How does a small protein get a grip on a surface where greasy side chains lie among charged ones? That is the problem posed by this site on phage minor tail protein U from Rhodobacterales. Its strands and loops mix methionine, tryptophan and isoleucine with acids and amides, and a binder must compensate any polar group it takes away from water.

The target sequence, which may be one domain of the protein, is: MSNAVIAEAISRLTAALPGWRDATGAAHPTPEGKLPAFAVRVTYTDAERLSMDDPREMKEGQLEVELSCQTPANDERGLQDLAGQFTAAIFTPDDDLAGTAWQINRGSFEADHGKGESRLSTGALTFPIQVIE

The starting design, a helical minibinder of 77 residues, is: QETPFRILRSMSLAQLEEVKREQRRILRESGGRLNAEEAQAKALMEFFRRRASSRRNRRRARALARALRRLLARRRR

Folding the sequences together gives this model.
Amino acid sequence: MSNAVIAEAISRLTAALPGWRDATGAAHPTPEGKLPAFAVRVTYTDAERLSMDDPREMKEGQLEVELSCQTPANDERGLQDLAGQFTAAIFTPDDDLAGTAWQINRGSFEADHGKGESRLSTGALTFPIQVIE
Amino acid sequence: QETPFRILRSMSLAQLEEVKREQRRILRESGGRLNAEEAQAKALMEFFRRRASSRRNRRRARALARALRRLLARRRR
């Protein structure tokens, strides 16, 4: 598990986005009264040992940041601006997430806009990562 | 046809550290013209070009050059 990667991402998001709650690891969707919130996770799609003499693995995967908030209907530009703020917090000129990852690459964003009275909007930022552990 | 990540997985930690040092030099000297993914591809390409006595390494250098061109093409708007 890449707990150090997750912890660094949470630290950056908490510092950059006051008023957003950290919902990482929550078993349930965030209630409306506790929005806005973000959650961070890492998933790996591949791993291979570095050598016969080194038990560590080079892992390829994704750092995923889910954001949940209430937005006015049809606020696509507002969600893209939020995605930009989250990206700027995570993706810095130094490419290793403060040494917790080997590499973090440019991310992508997908959004699901709010509907009805709830106006719940969700989005997912996904950053390709490489980790040695 | 090897991808950049498949190539990275085949390298020793010492080789990976050498590439990361070169990647960071390239990123700094680019003055913002390259992102980290592009700088990594370039550093890998140069790593194998310096070791081009091997046919495998020449093939890797070519594959990395192609990957770098694709990354740079994506940035044009």

All structures and binding effects described here are computed, and none is measured.

At the start, the binder's first helix rests F5 on the strand around target M58, while binder R9 pairs with target D46 and E48. In the second helix, L16 and K20 lie against target W102. Each round mutates the running best, beginning with this design.

What does L8D do to the first helix? It is predicted to bind worse. Binder L8 only grazes target Q130, and the aspartate variant has no reliably modelled pose, so the contacts offer little explanation. An added negative charge may be unwelcome near an acidic surface.

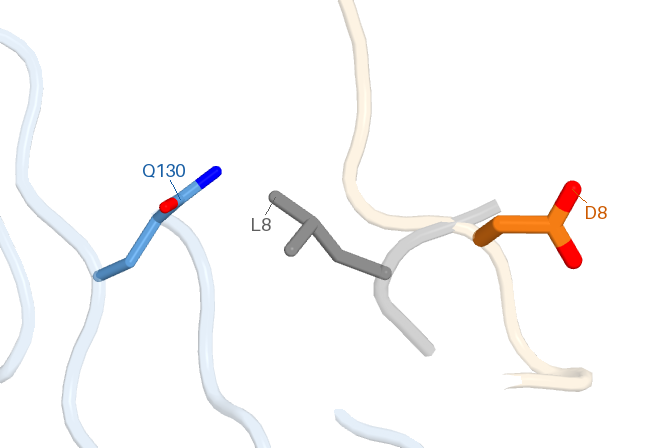
L8D is shown near target Q130, with the old side chain in gray, the new one in orange and the target in blue. Dashes in these pictures mark polar contacts in a single prediction; a bond that most other predictions lack is treated as absent in the text.

How does the same substitution fare in the second helix, as L16D? Computed binding goes down. Binder L16 nestles against target M58 and W102, and the variant cannot be placed with confidence. Aspartate is shorter than leucine and costly to strip of water, which probably makes it a poor partner for that nonpolar patch.

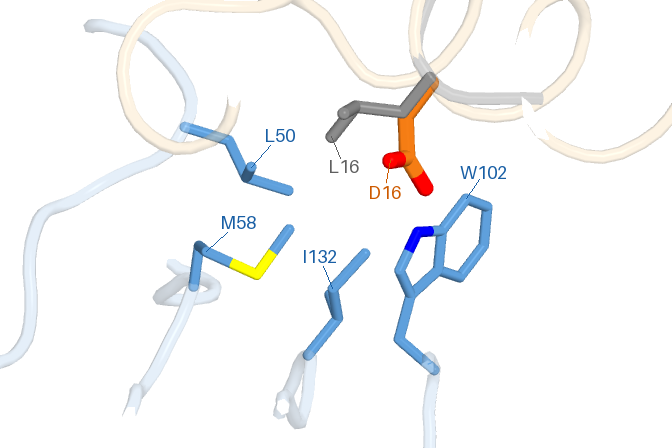
L16D is laid onto the earlier design's pose beside target L50, M58, W102 and I132.

What about a neutral amide there plus an acid in the third helix, L16N+A36E? The pair is expected to hurt, so the starting design remains the running best. It replaces both the leucine on target M58 and W102 and an alanine that brushes target Q103. The resulting pose is uncertain and the blame cannot be divided, although both polar replacements fit a preference for a nonpolar side chain at binder position 16.

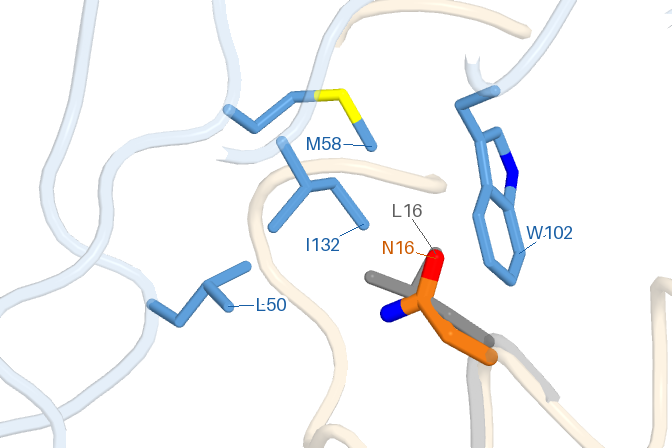
L16N is overlaid on the earlier pose, with target L50, M58, W102 and I132.

What happens with a positive charge in the third helix, A36K? This design is predicted to bind far better and becomes the running best. Where alanine hardly reached target Q103, lysine lies along target F91, P93 and Q103, hydrogen bonds to the backbone of T92, D95 and I104, and forms a salt bridge with D96.

The likely attraction is that the carbon chain supplies packing while the ammonium tip meets backbone oxygens and an acid. Nearby, binder K20 takes over from R24 in pairing with target D96.

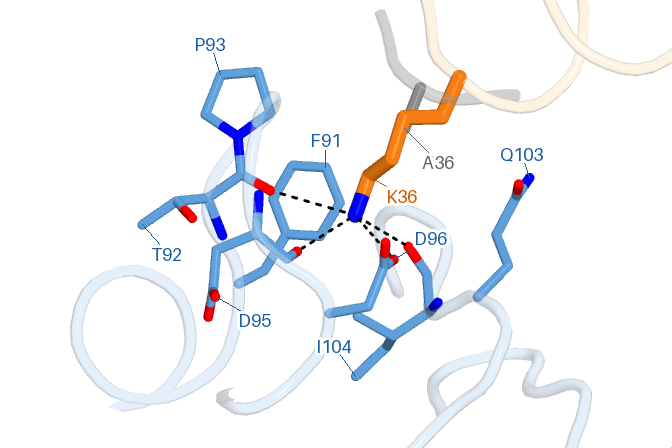
A36K is shown among target F91, T92, P93, D95, D96, Q103 and I104.

Does an aromatic ring, L13Y, make a difference? Computed binding is about the same, and the leucine stays. Binder L13 touches target L50, while tyrosine also reaches target R56, W102 and I132, and binder F5 picks up target Q130. The broader contact brings no clear predicted gain in this design.

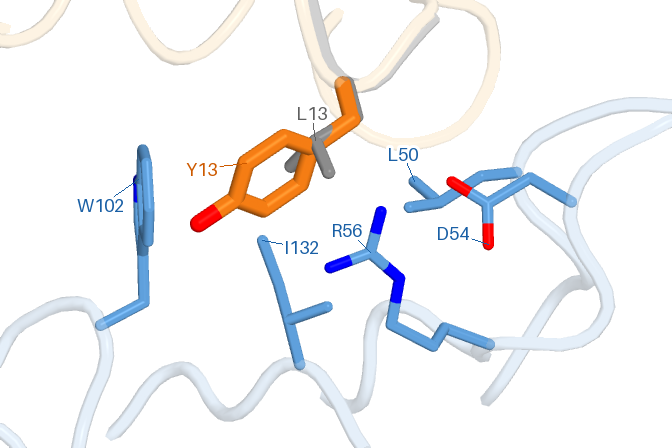
L13Y appears beside target L50, D54, R56, W102 and I132.

How does the second helix respond to K20R+Q23L? The variant is predicted to bind much worse and is set aside. Binder K20 had paired with target D96, leaned on W102 and hydrogen bonded to its backbone, while binder Q23 hydrogen bonded to target Q103. No dependable pose emerges afterward. Arginine's broader tip may fit poorly, and a leucine side chain cannot hydrogen bond, but this round cannot separate the two.

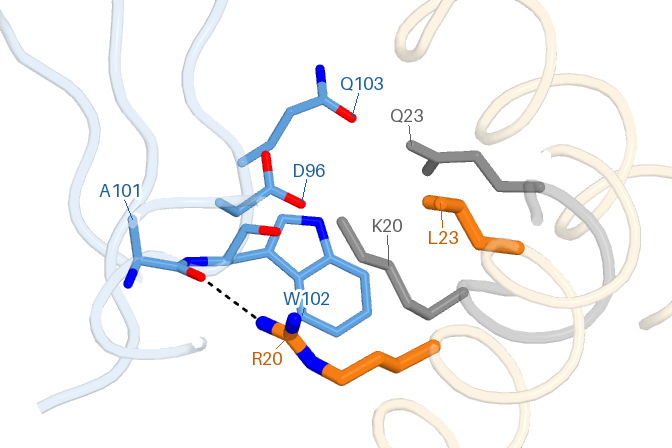
K20R+Q23L is shown with target D96, A101, W102 and Q103.

What comes of exchanging an acid for histidine in E37H? Computed binding drops sharply, and the mutation is not kept. Both the old and the new side chain rest against target N105, so the contacts do not explain the loss.

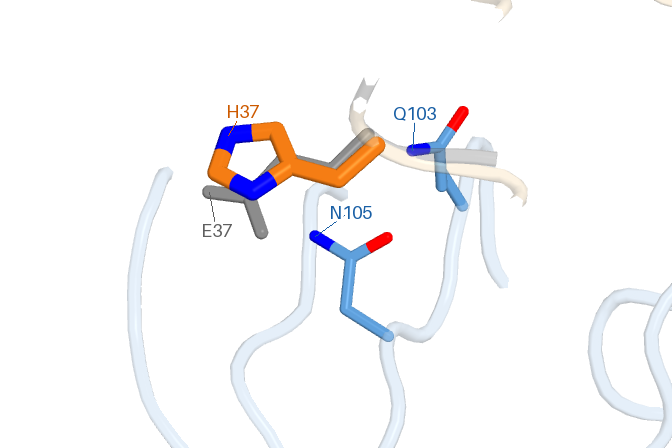
E37H is drawn next to target Q103 and N105.

And proline at that position together with methionine in the first helix, L8M+E37P? This combination is expected to help, and both mutations join the running best. Binder M8 settles against target M58, where leucine had only skimmed Q130, and binder P37 keeps the contact with target N105. Flexible methionine may improve the packing, or proline may steady the early part of the third helix, but neither is tested alone.

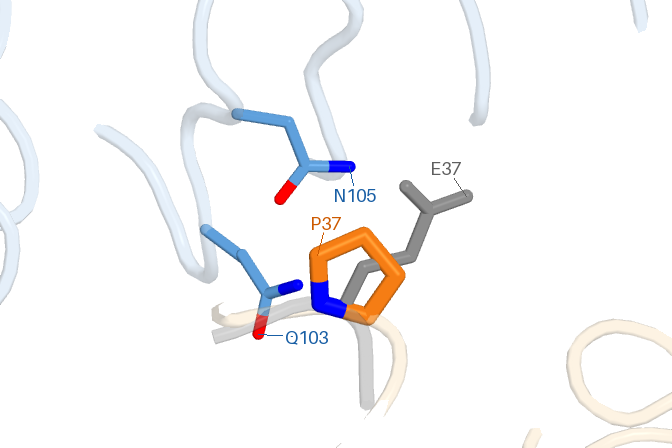
E37P is drawn next to target Q103 and N105.

What does L13Y do in this new background? Now it is predicted to be helpful, and it is carried forward. Here binder L13 makes only glancing contact with target R56, W102 and I132, whereas tyrosine sits firmly against them. A broad ring suits both arginine's flat face and nonpolar neighbors. The contrast with the earlier round suggests that L8M+E37P subtly changes how this position meets the target.

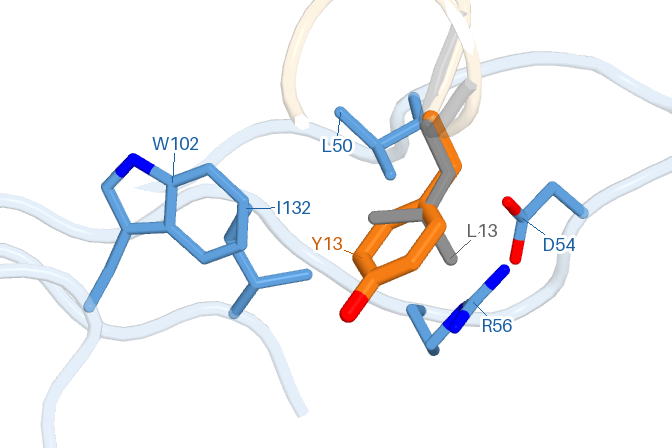
L13Y appears with target L50, D54, R56, W102 and I132.

Does R69A, in the fourth helix, matter? It is predicted to be harmless but no improvement, so the running best keeps its arginine. Neither side chain makes a lasting contact with the target, which fits the lack of effect.

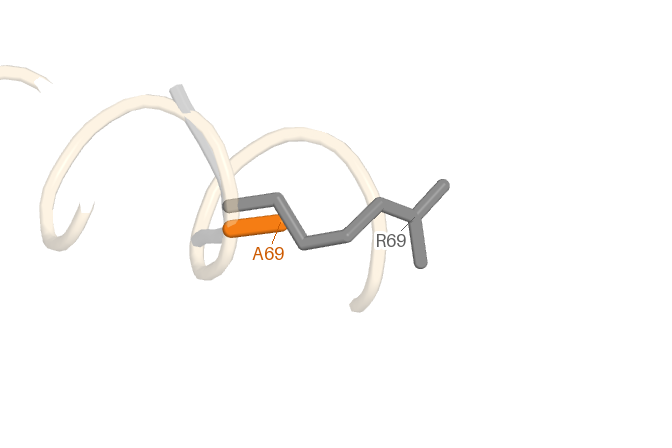
R69A is shown with no target residue close enough to draw.

What if a ring in the first helix becomes an acid, F5E? The mutation is predicted to be very harmful. Binder F5 spreads over target D46, M58, K59 and E60, and with glutamate the binder's placement becomes uncertain. A ring can lie on the carbon portions of charged side chains, while glutamate probably gives up that packing and is repelled by the nearby acids.

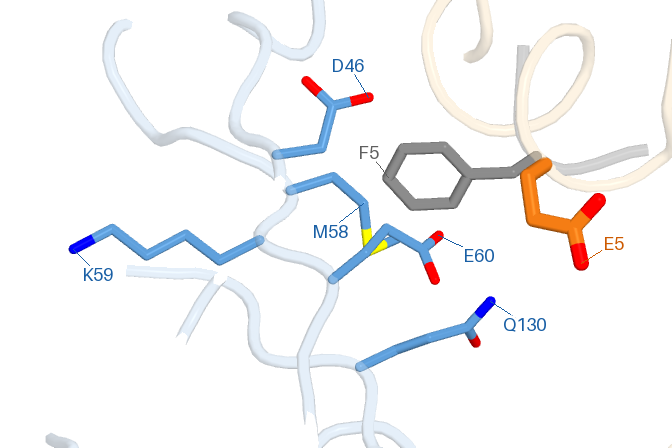
F5E is shown against target D46, M58, K59, E60 and Q130.

Where does M11D+K36P lead? Computed binding falls steeply, and neither mutation is kept. In a binder loop, D11 loses methionine's faint touch on target L50. Binder P36 only brushes target Q103 and N105, giving up the lysine's hydrogen bonds and salt bridge. The first helix's contacts shift too: F5 trades target D46 and K59 for W102 and I132, and binder R6 replaces R9 at target D46. Losing the lysine is a plausible cause, though the aspartate may contribute.

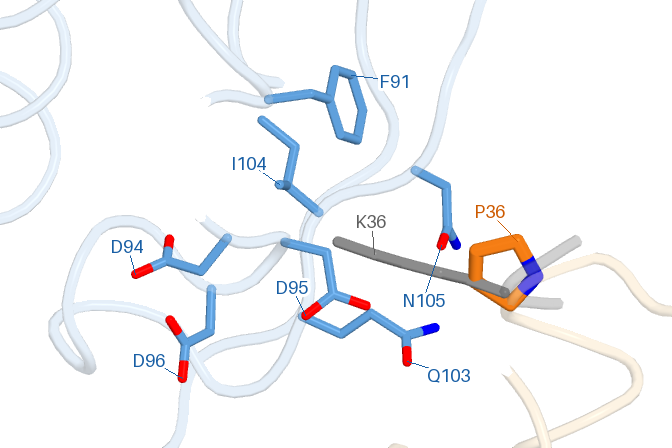
K36P is shown among target F91, D95, D96, Q103, I104 and N105.

What is the effect of shortening an arginine with R9A? The design is predicted to bind better and becomes the running best. Alanine gives up the salt bridges to target D46 and E48 but still touches E48 and M58. Meanwhile binder R6 gains a salt bridge with target E48, and binder F5 extends onto target A47 and E48. The smaller residue may let the helix settle while a neighbor supplies the charge.

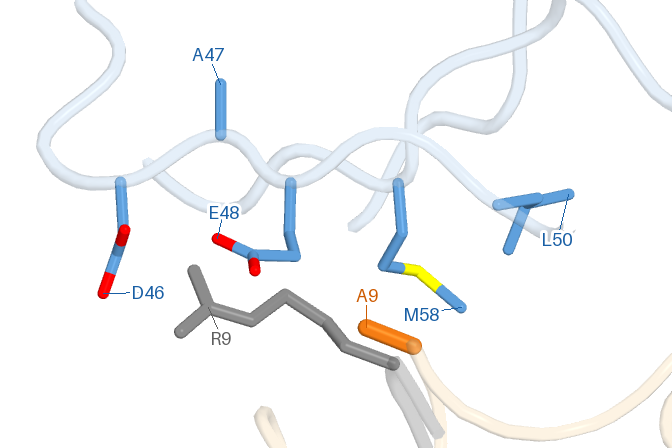
R9A is drawn with target D46, A47, E48, L50 and M58.

How does a return to the original residue, K36A, play out? It is expected to hurt, so the lysine stays. Alanine retains only light contact with target Q103 and N105, and the network around the target loop disappears. Target D96 also switches from binder K20 back to R24. This single mutation supports the idea that the lysine itself contributes.

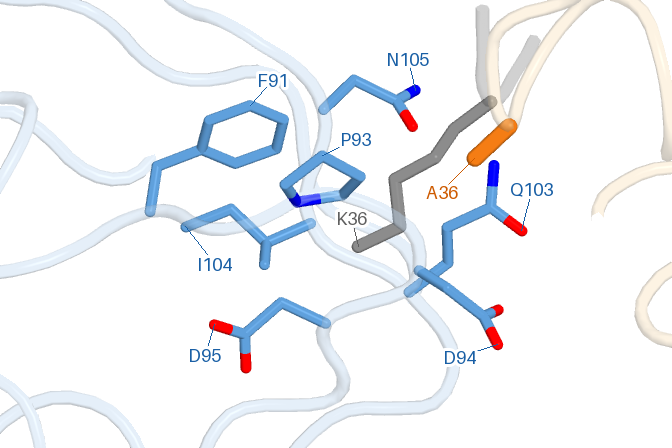
K36A appears among target F91, P93, D95, Q103, I104 and N105.

What follows from M11Q+K20L? Computed binding goes far down, leaving the running best unchanged, and the variant has no trustworthy pose. Binder M11 had scarcely met target L50, while binder K20 engaged target D96, W102 and Q103. Leucine cannot replace the lysine's polar bonds, making it the likelier culprit, although K20 is never mutated alone.

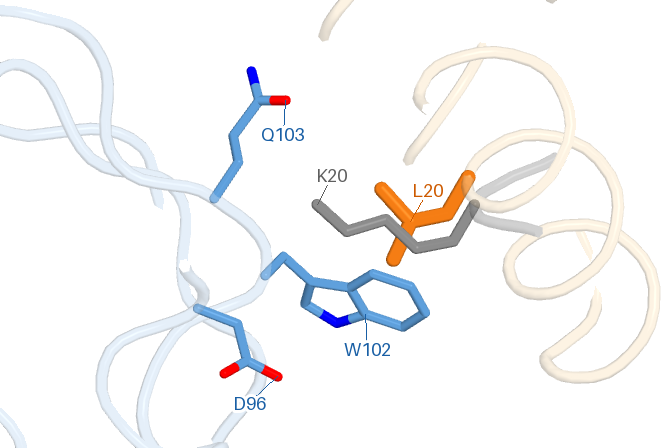
K20L is shown beside target D96, W102 and Q103.

How does F5E behave with R9A in place? Again it is predicted to bind much worse, and phenylalanine is retained. The ring now covers target D46, A47, E48, M58, K59 and E60, and the glutamate variant again cannot be positioned reliably. Lost packing and charge repulsion remain the probable reasons.

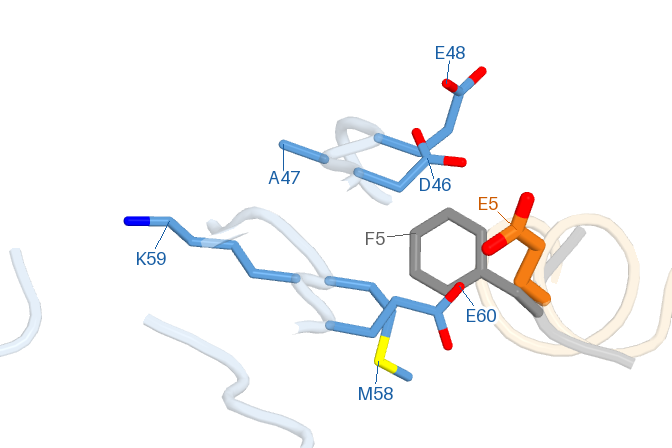
F5E is laid onto the earlier pose beside target D46, A47, E48, M58, K59 and E60.

The best design overall carries L8M+R9A+L13Y+A36K+E37P. It is predicted to bind far better than the start, with a confidently modelled interface.

Its sequence is: QETPFRIMASMSYAQLEEVKREQRRILRESGGRLNKPEAQAKALMEFFRRRASSRRNRRRARALARALRRLLARRRR

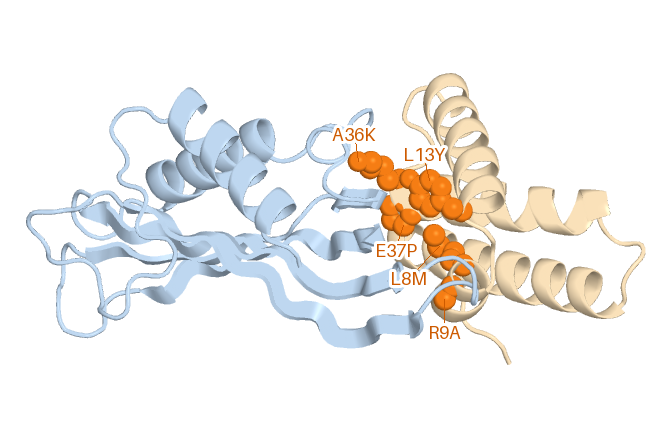
The final complex has the target in pale blue, the binder in pale orange and the side chains that differ from the start as orange spheres.

For this target, the predictions favor nonpolar cover over the strands. That means an aromatic ring at binder position 5, leucine at 16 against target M58 and W102, and a small residue at 9, with binder R6 pairing with target D46 and E48. Binder M8 and P37 are favored as a pair, and in their company so is tyrosine at 13.

Around target D96, the predictions favor long, positively charged side chains that also donate hydrogen bonds to the backbone. Lysine at binder position 36 has the clearest support, while the case for K20 and its amide neighbor Q23 rests on contacts and paired mutations. The changes to avoid in the binder are acids at 5, 8 or 16, histidine at 37, and the loss of either lysine.